# Editing a minibinder against a bacterial DUF6036 protein

The surface this binder covered is built around an exposed β-strand of a bacterial DUF6036 domain-containing protein. Aromatic side chains project from the strand, a proline- and leucine-bearing loop runs along one side, and charged residues ring the site. The 66-residue minibinder laid its first strand along that edge and set its second helix beside it.

Target sequence: MLTSPDFRDLLKIFKKHSIRYLVVGGYAVMKYSEPRFTKDLDVLIATDQENANGVYSALKEFGAPLENLTAEDFAHKGYFYQMGRPPLRVDIMMSIPGVDFDEVWQNREVVILDDLQIFFISRADLIRAKEASGRPQDKIDAENLKKAGQLD

Starting binder: EVEITEDMTEEEIEKILEKLFEKYKKAYPNTDIAVQNLLDVVSNLLPGYTYVLIIKKGKLRFRLFR

Folding the sequences together gives this model.
Amino acid sequence: MLTSPDFRDLLKIFKKHSIRYLVVGGYAVMKYSEPRFTKDLDVLIATDQENANGVYSALKEFGAPLENLTAEDFAHKGYFYQMGRPPLRVDIMMSIPGVDFDEVWQNREVVILDDLQIFFISRADLIRAKEASGRPQDKIDAENLKKAGQLD
Amino acid sequence: EVEITEDMTEEEIEKILEKLFEKYKKAYPNTDIAVQNLLDVVSNLLPGYTYVLIIKKGKLRFRLFR
Repeated sequence: MLTSPDFRDLLKIFKKHSIRYLVVGGYAVMKYSEPRFTKDLDVLIATDQENANGVYSALKEFGAPLENLTAEDFAHKGYFYQMGRPPLRVDIMMSIPGVDFDEVWQNREVVILDDLQIFFISRADLIRAKEASGRPQDKIDAENLKKAGQLD
Repeated sequence: EVEITEDMTEEEIEKILEKLFEKYKKAYPNTDIAVQNLLDVVSNLLPGYTYVLIIKKGKLRFRLFR
């Protein structure tokens, strides 16, 4: 559950800039399976130039540190941006293993929280990404996600 | 094994993170997985810090704000 006001403020700004993004990582796992502690908001973005420009402008409006960065830095798959500004930590990912943004965007889940539409990676695509990762925790997450989906 | 202390400069921290990234690139099957492991570790190494970490063109860039 995305209860932090700072995370919601960022996602409201993303909506203002019409950004195509998907919540992934711990908050996405928590949506589809059991609660767990997570400190970071993990976001996968589309990397077309228009979306990259929007992401840069949104981060600037939010007050995120952007020294020596340009909008172009958000247009390249395989680039990553992480910021810490306590208590906030945000990962902006231009790619993750095993999935392509345009494919997973089509399958996105929408959650409405206080009139804000929040876009999440689907359960099936989250499982695919976790299995492609090969990390022990990601394998555990994939198993839990599958098990929870079978009980639906 | 890796510790970040309050007296370290931005450049010292960046060197430590660069070494971790190179270690992870050798340990994991591809760079995206290495980065995901690095991002998790950096979050735990820098509690209470204001910072930016950028991975681009297979290279790490780090900025510390005090």

All structures and changes in binding here came from computation, not experiment. Each round was compared with the parent sequence, the best design up to that point. Residues belong to the binder unless marked as the target's.

## Round 1: S43D/Y51F

S43, on the second helix, hydrogen-bonded to target D40, Q82 and R89. Y51, on the first strand, bonded to target Q82 through its side chain and G84 through its backbone. With both edited, computed binding went down.

D43 formed a salt bridge with target K39 but sat near the like charge of target D40, while F51 lost the bond to Q82. Either could explain the loss.

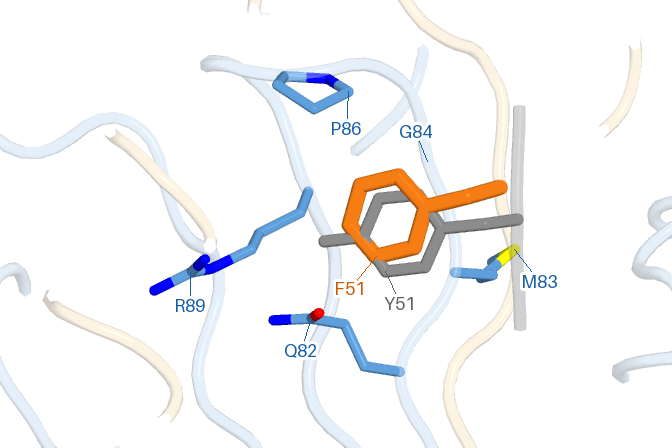
Y51F beside target Q82, G84 and R89, with the old side chain gray, the new one orange and target residues blue. Here and below, any dashes link polar atoms that lie close in one sampled model; some don't hold up in repeat predictions, and the text doesn't count them.

## Round 2: Y49F/I54V

Loop residue Y49 only grazed target G84, R85 and P86, while I54 on the first strand rested against target L69 and Y81. The pair came out ahead in the prediction and was carried forward.

F49 stayed peripheral, V54 kept only L69, and D32 gained contact with target F80. These shifts offer no clear explanation.

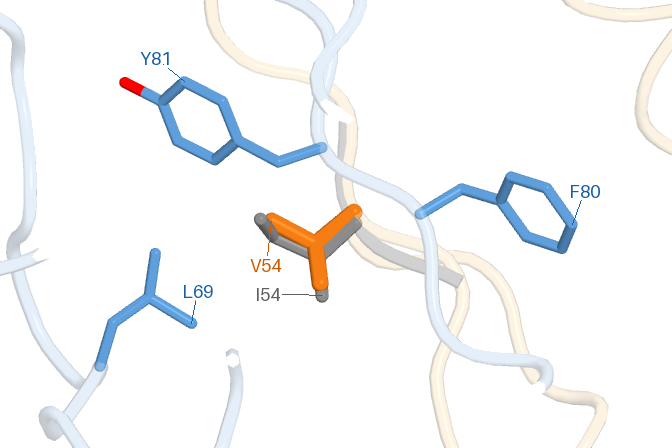
I54V with target L69, F80 and Y81.

## Round 3: I33V/N37K/V54I

On the helix, I33 touched target S133 and R135, and N37 brushed R135; V54 met target L69. Predicted binding fell sharply.

V33 lost S133, I54 still met L69, and K37 brought a positive charge near R135. Repulsion is conceivable, though that contact was faint, and undoing I54V may also have mattered.

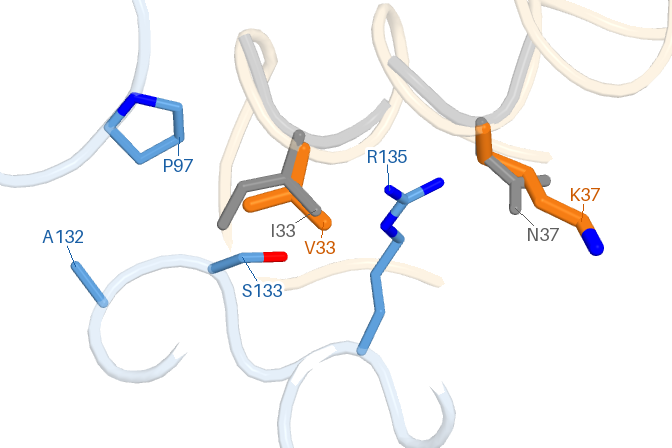
I33V and N37K near target P97, S133 and R135.

## Round 4: L46P/L53S

Loop residue L46 lay at the fringe of target R89, and L53 paired its backbone with target Q82. The result was a large predicted loss.

S53 kept the pairing and P46 added a backbone bond to R89, but Y51 lost its bond to Q82. Removing two leucines may have weakened the binder's own packing.

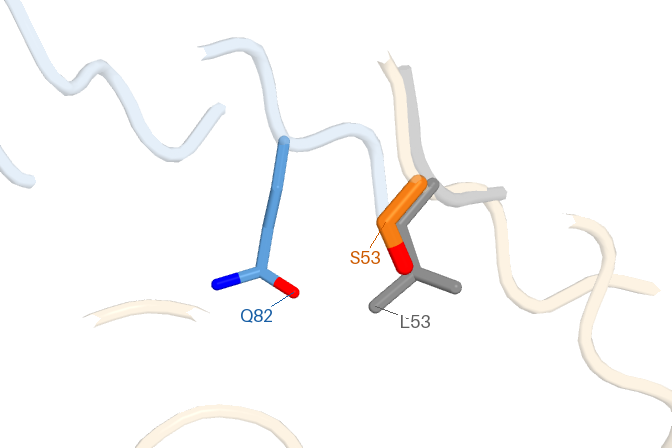
L53S opposite target Q82.

## Round 5: I55Y/F65W

I55 paired with the backbone of target F80 and leaned on its ring, while F65, near the binder's end, touched target P65. Computed binding stayed level, so the parent sequence stood.

Y55 added target G78, and W65 spread across target F62, A64, M83 and R85, bonding to the G63 backbone. The broader footprint brought no net benefit.

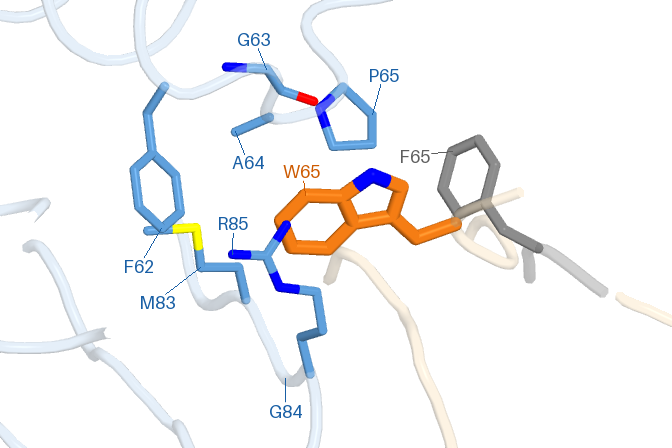
F65W among target F62, G63, A64, P65, M83 and R85.

## Round 6: I33V/R63K/F65V

I33 met target S133 and R135, R63 on the second strand formed a salt bridge with target E67, and F65 touched target P65. The prediction was essentially unchanged.

V33 added target P97, K63 touched E67 without the bridge, and V65 still reached P65. Valine's tolerance at 33 here suggests that round 3 suffered from its other edits.

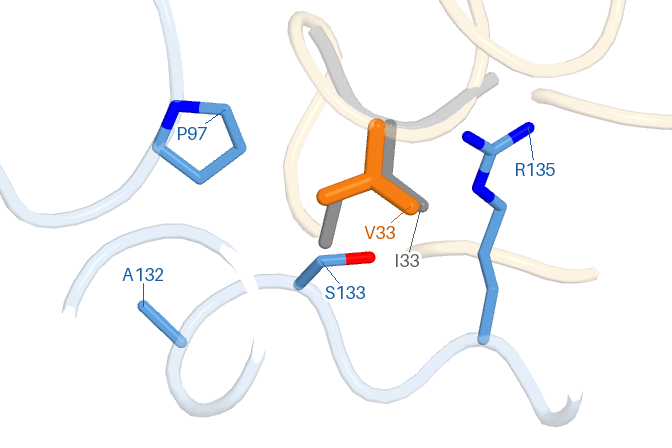
I33V with target P97, S133 and R135.

## Round 7: V35W/S43E/P47E

Helix residue V35 sat against target F80, S43 hydrogen-bonded to target D40 and R89, and loop residue P47 skimmed target P86 and R89. This variant was predicted to bind more weakly.

W35 stayed on F80 and E47 bridged to target K39, but I33 lost its contacts. As in round 1, an acid at 43 faced target D40, a plausible source of repulsion.

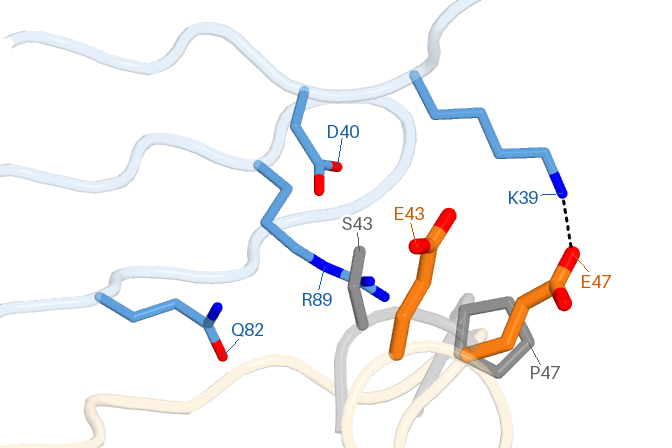
S43E and P47E near target K39, D40 and R89.

## Round 8: V35Y/S43Q

These edits again replaced the valine against target F80 and the serine bonded to target D40 and R89. Computed binding held about steady.

Y35 hydrogen-bonded to target D91 and D32 gained contacts, while Q43 hardly engaged and L39 lost target F80 and Q82. Gains and losses may have cancelled.

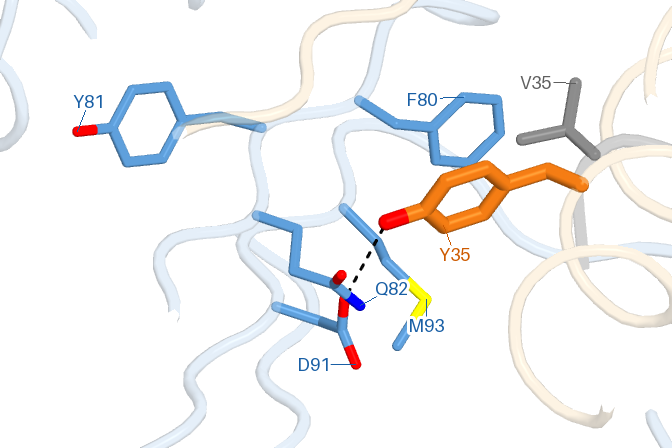
V35Y with target F80 and D91.

## Round 9: Q36E/F49Y/K56F

Helix residue Q36 touched target P97, F49 was peripheral, and K56 on the first strand lay against target Y79 and formed a salt bridge with D73. The variant came out far behind in the prediction.

It could not be placed reliably on the target, so its contacts are unknown. Phenylalanine cannot form the D73 bridge, which is one possible cause.

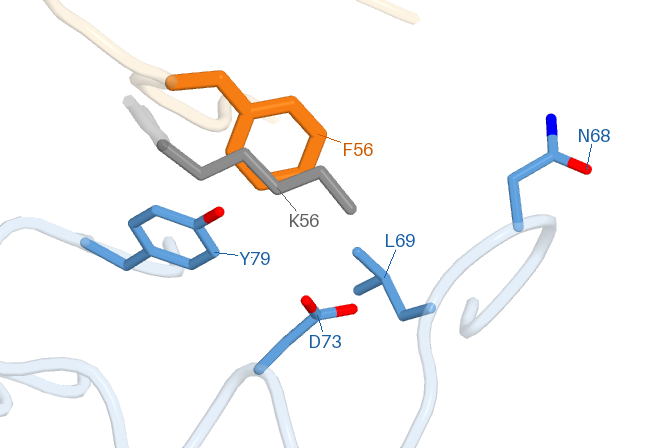
K56F with target D73 and Y79.

## Round 10: P47D/K56L

P47 had little contact with the target, whereas K56 held the bridge to target D73. Computed binding went down.

D47 formed salt bridges with target K39 and R89, and L56 still touched D73 and Y79 but offered no charge. The new bridges apparently did not make up for the lost one.

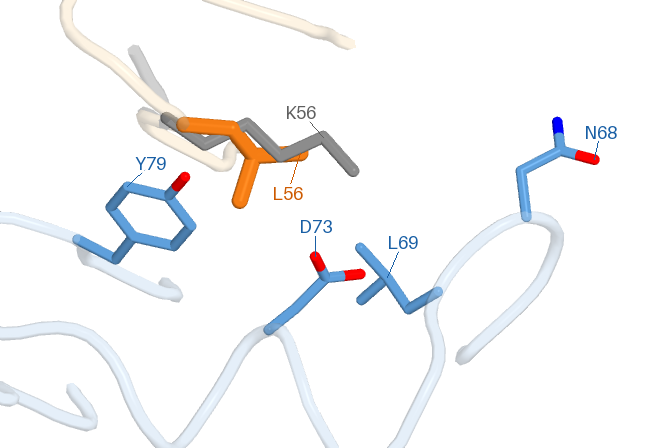
K56L beside target D73 and Y79.

## Round 11: N37H/Y51F

N37 lay just within reach of target R135, and Y51 hydrogen-bonded to target Q82. The outcome was a predicted loss.

H37 remained marginal, and F51 kept its packing and backbone pairing without the side-chain bond. Both variants carrying Y51F fell behind, which suggests the hydroxyl mattered, although the edit was never tested alone.

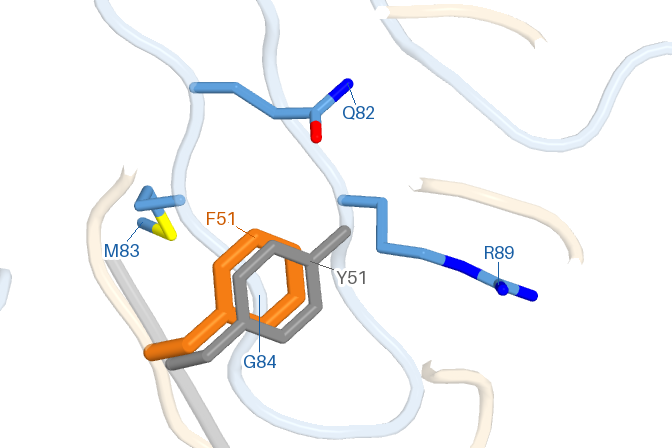
Y51F against target Q82, M83 and G84.

## Round 12: I33M/V35Y

I33 contacted target S133 and R135, and V35 contacted target F80. The pair was predicted to bind much more weakly.

M33 lost R135, Y35 added target G78 but made no bond to D91, and D32 and Q36 lost contacts. Since Y35 was tolerated in round 8, methionine or the combination may have unsettled the helix.

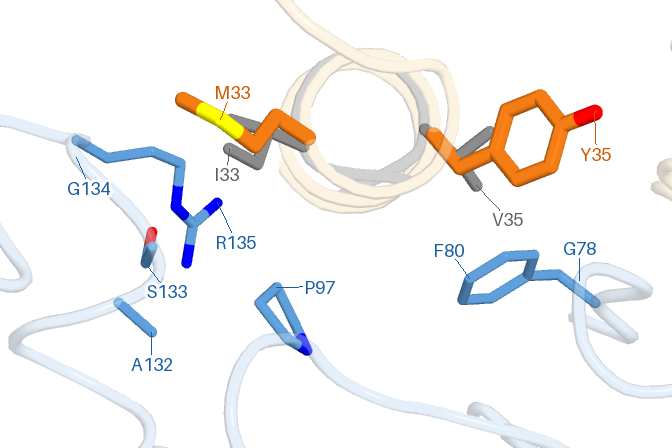
I33M and V35Y with target G78, F80, S133 and R135.

## Round 13: V52Y/R61Q

V52, on the first strand, touched target P65 and Y81, while R61 on the second strand only grazed target N68. Computed binding went up, and both edits entered the parent sequence.

Y52 kept those contacts, extended to target L66 and L69, and hydrogen-bonded to the E67 backbone. Q61 remained peripheral. The tyrosine is the likelier contributor, with a ring to cover nonpolar surface and a hydroxyl to meet the loop's backbone.

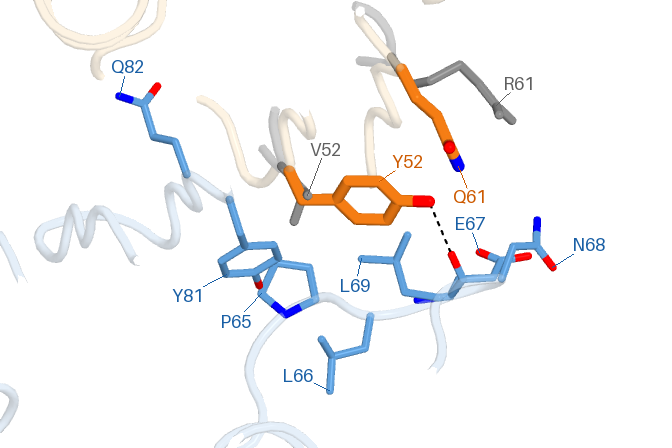
V52Y and R61Q by target P65, L66, E67, N68, L69 and Y81.

## Round 14: V35A/V42A/I55V

V35 and I55 both leaned on target F80, and helix residue V42 brushed target Q82. The trimmed variant was predicted to bind more tightly and became the parent sequence.

The smaller residues kept the same partners. Elsewhere, Y28 reached target R135, Q36 hydrogen-bonded to it, and L39 met target D91. Less bulk may have let the helix settle closer, though no single edit can take the credit.

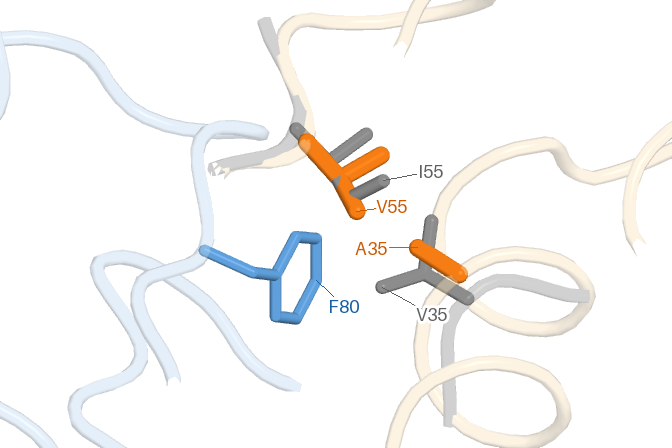
I55V and V35A around target F80.

## Round 15: V2I/P29G/Y52V

Loop residues V2 and P29 had no lasting target contact, while Y52 spanned target P65, L66, E67, L69 and Y81. This variant came out behind in the prediction.

I2 and G29 stayed out of the interface, and V52 retained only P65 and Y81. That supports the reading of round 13, although glycine could also have loosened its loop.

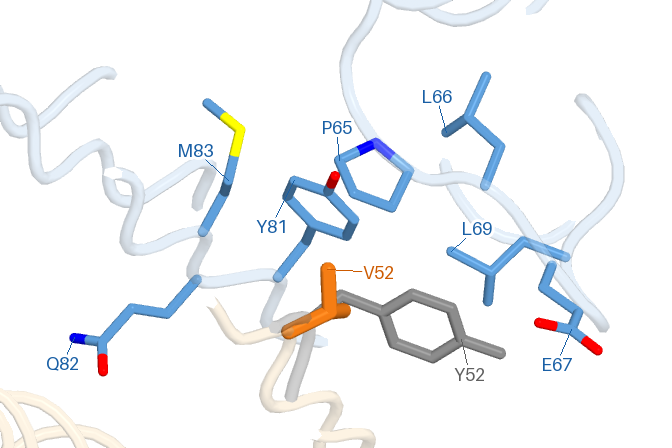
Y52V with target P65, L66, E67, L69 and Y81.

## Round 16: Q36M/P47E/F65Y

Q36 touched target F80 and bonded to R135, P47 was peripheral, and F65 met target P65 and E67. Computed binding hardly moved, and the edits were dropped.

M36 traded the hydrogen bond for packing with target P97 and R135, E47 bridged to target K39, and Y65 bonded to the E67 backbone. Again, a bridge from position 47 came without a net gain.

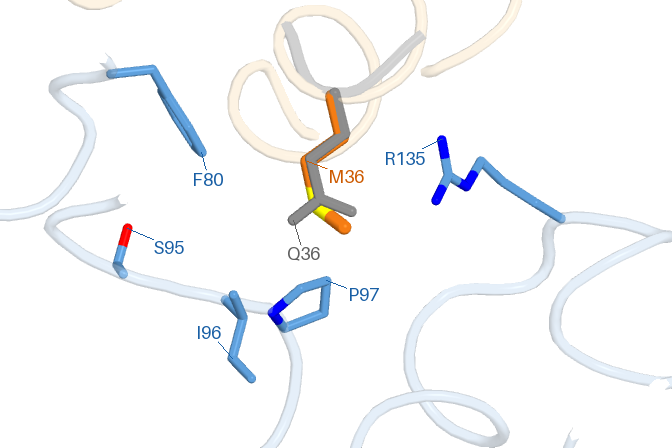
Q36M among target F80, P97 and R135.

## Round 17: I33L/L39D

I33 lay against target P97, S133 and R135. L39, in mid-helix, nestled among target F80, Q82 and D91. Computed binding dropped steeply.

L33 lost P97. D39 hydrogen-bonded to Q82 but gave up F80 and sat close to D91. Swapping a nonpolar contact for an acid beside another acid was probably costly.

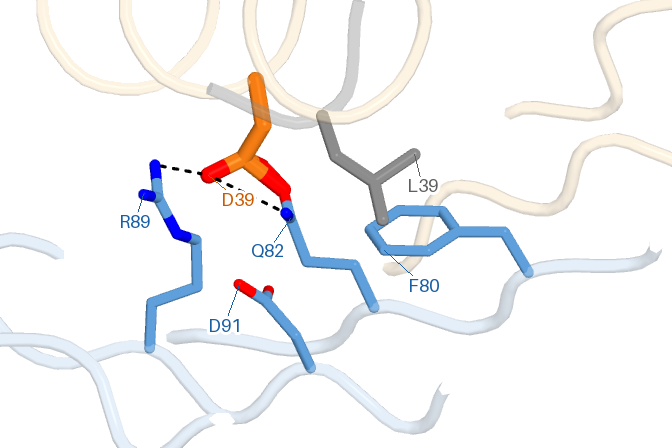
L39D with target F80, Q82 and D91.

## Round 18: Q36R/K56P/K57N

Q36 bonded to target R135, K56 bridged to target D73, and loop residue K57 rested on target Y79. The prediction showed a large loss.

N57 hydrogen-bonded to Y79, but R36 put a positive charge beside R135 and P56 lost the bridge. Proline also suits strands poorly, so several causes are plausible.

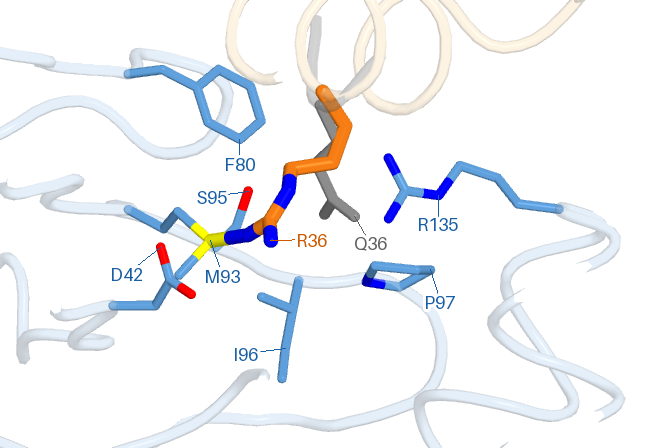
Q36R near target F80, M93 and R135.

## The final design

The best design came from round 14 and carried V35A/V42A/Y49F/V52Y/I54V/I55V/R61Q. It was predicted to bind far more tightly than the starting binder, with a confidently modelled interface.

Final binder: EVEITEDMTEEEIEKILEKLFEKYKKAYPNTDIAAQNLLDVASNLLPGFTYYLVVKKGKLQFRLFR

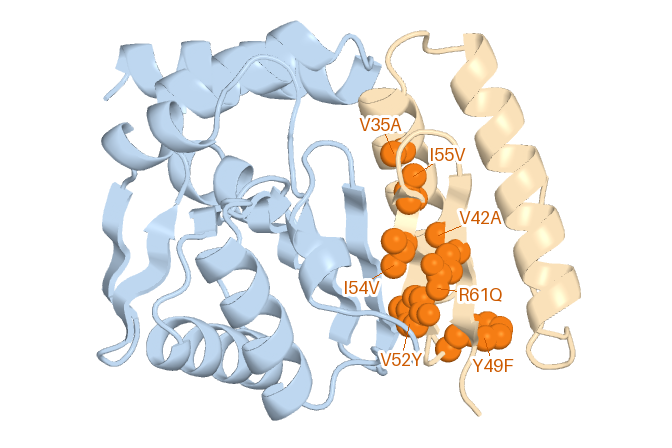
The final complex, with the target pale blue, the binder pale orange and side chains that differ from the start as orange spheres.

## What this target wants

The predictions favor a binder strand that pairs through positions 51, 53 and 55 with target G84, Q82 and F80. Along it, they favor tyrosine at 51 to bond with target Q82, tyrosine at 52 to fill the space by target P65, L69 and Y81, and lysine at 56 for target D73. Every variant that replaced that lysine fell behind.

On the helix, they favor leucine at 39 against target F80, isoleucine or valine at 33, and uncharged residues at 36 and 43. Compact side chains at 35, 42, 54 and 55 featured in the predicted gains, whereas extra bulk at 65 and salt bridges from 47 showed no net benefit.

Because edits came in groups, these preferences are inferences. The predictions argue against acids at 39 or 43 near target D91 and D40, positive charges near target R135, and serine at 53 or proline at 56 in the pairing strand.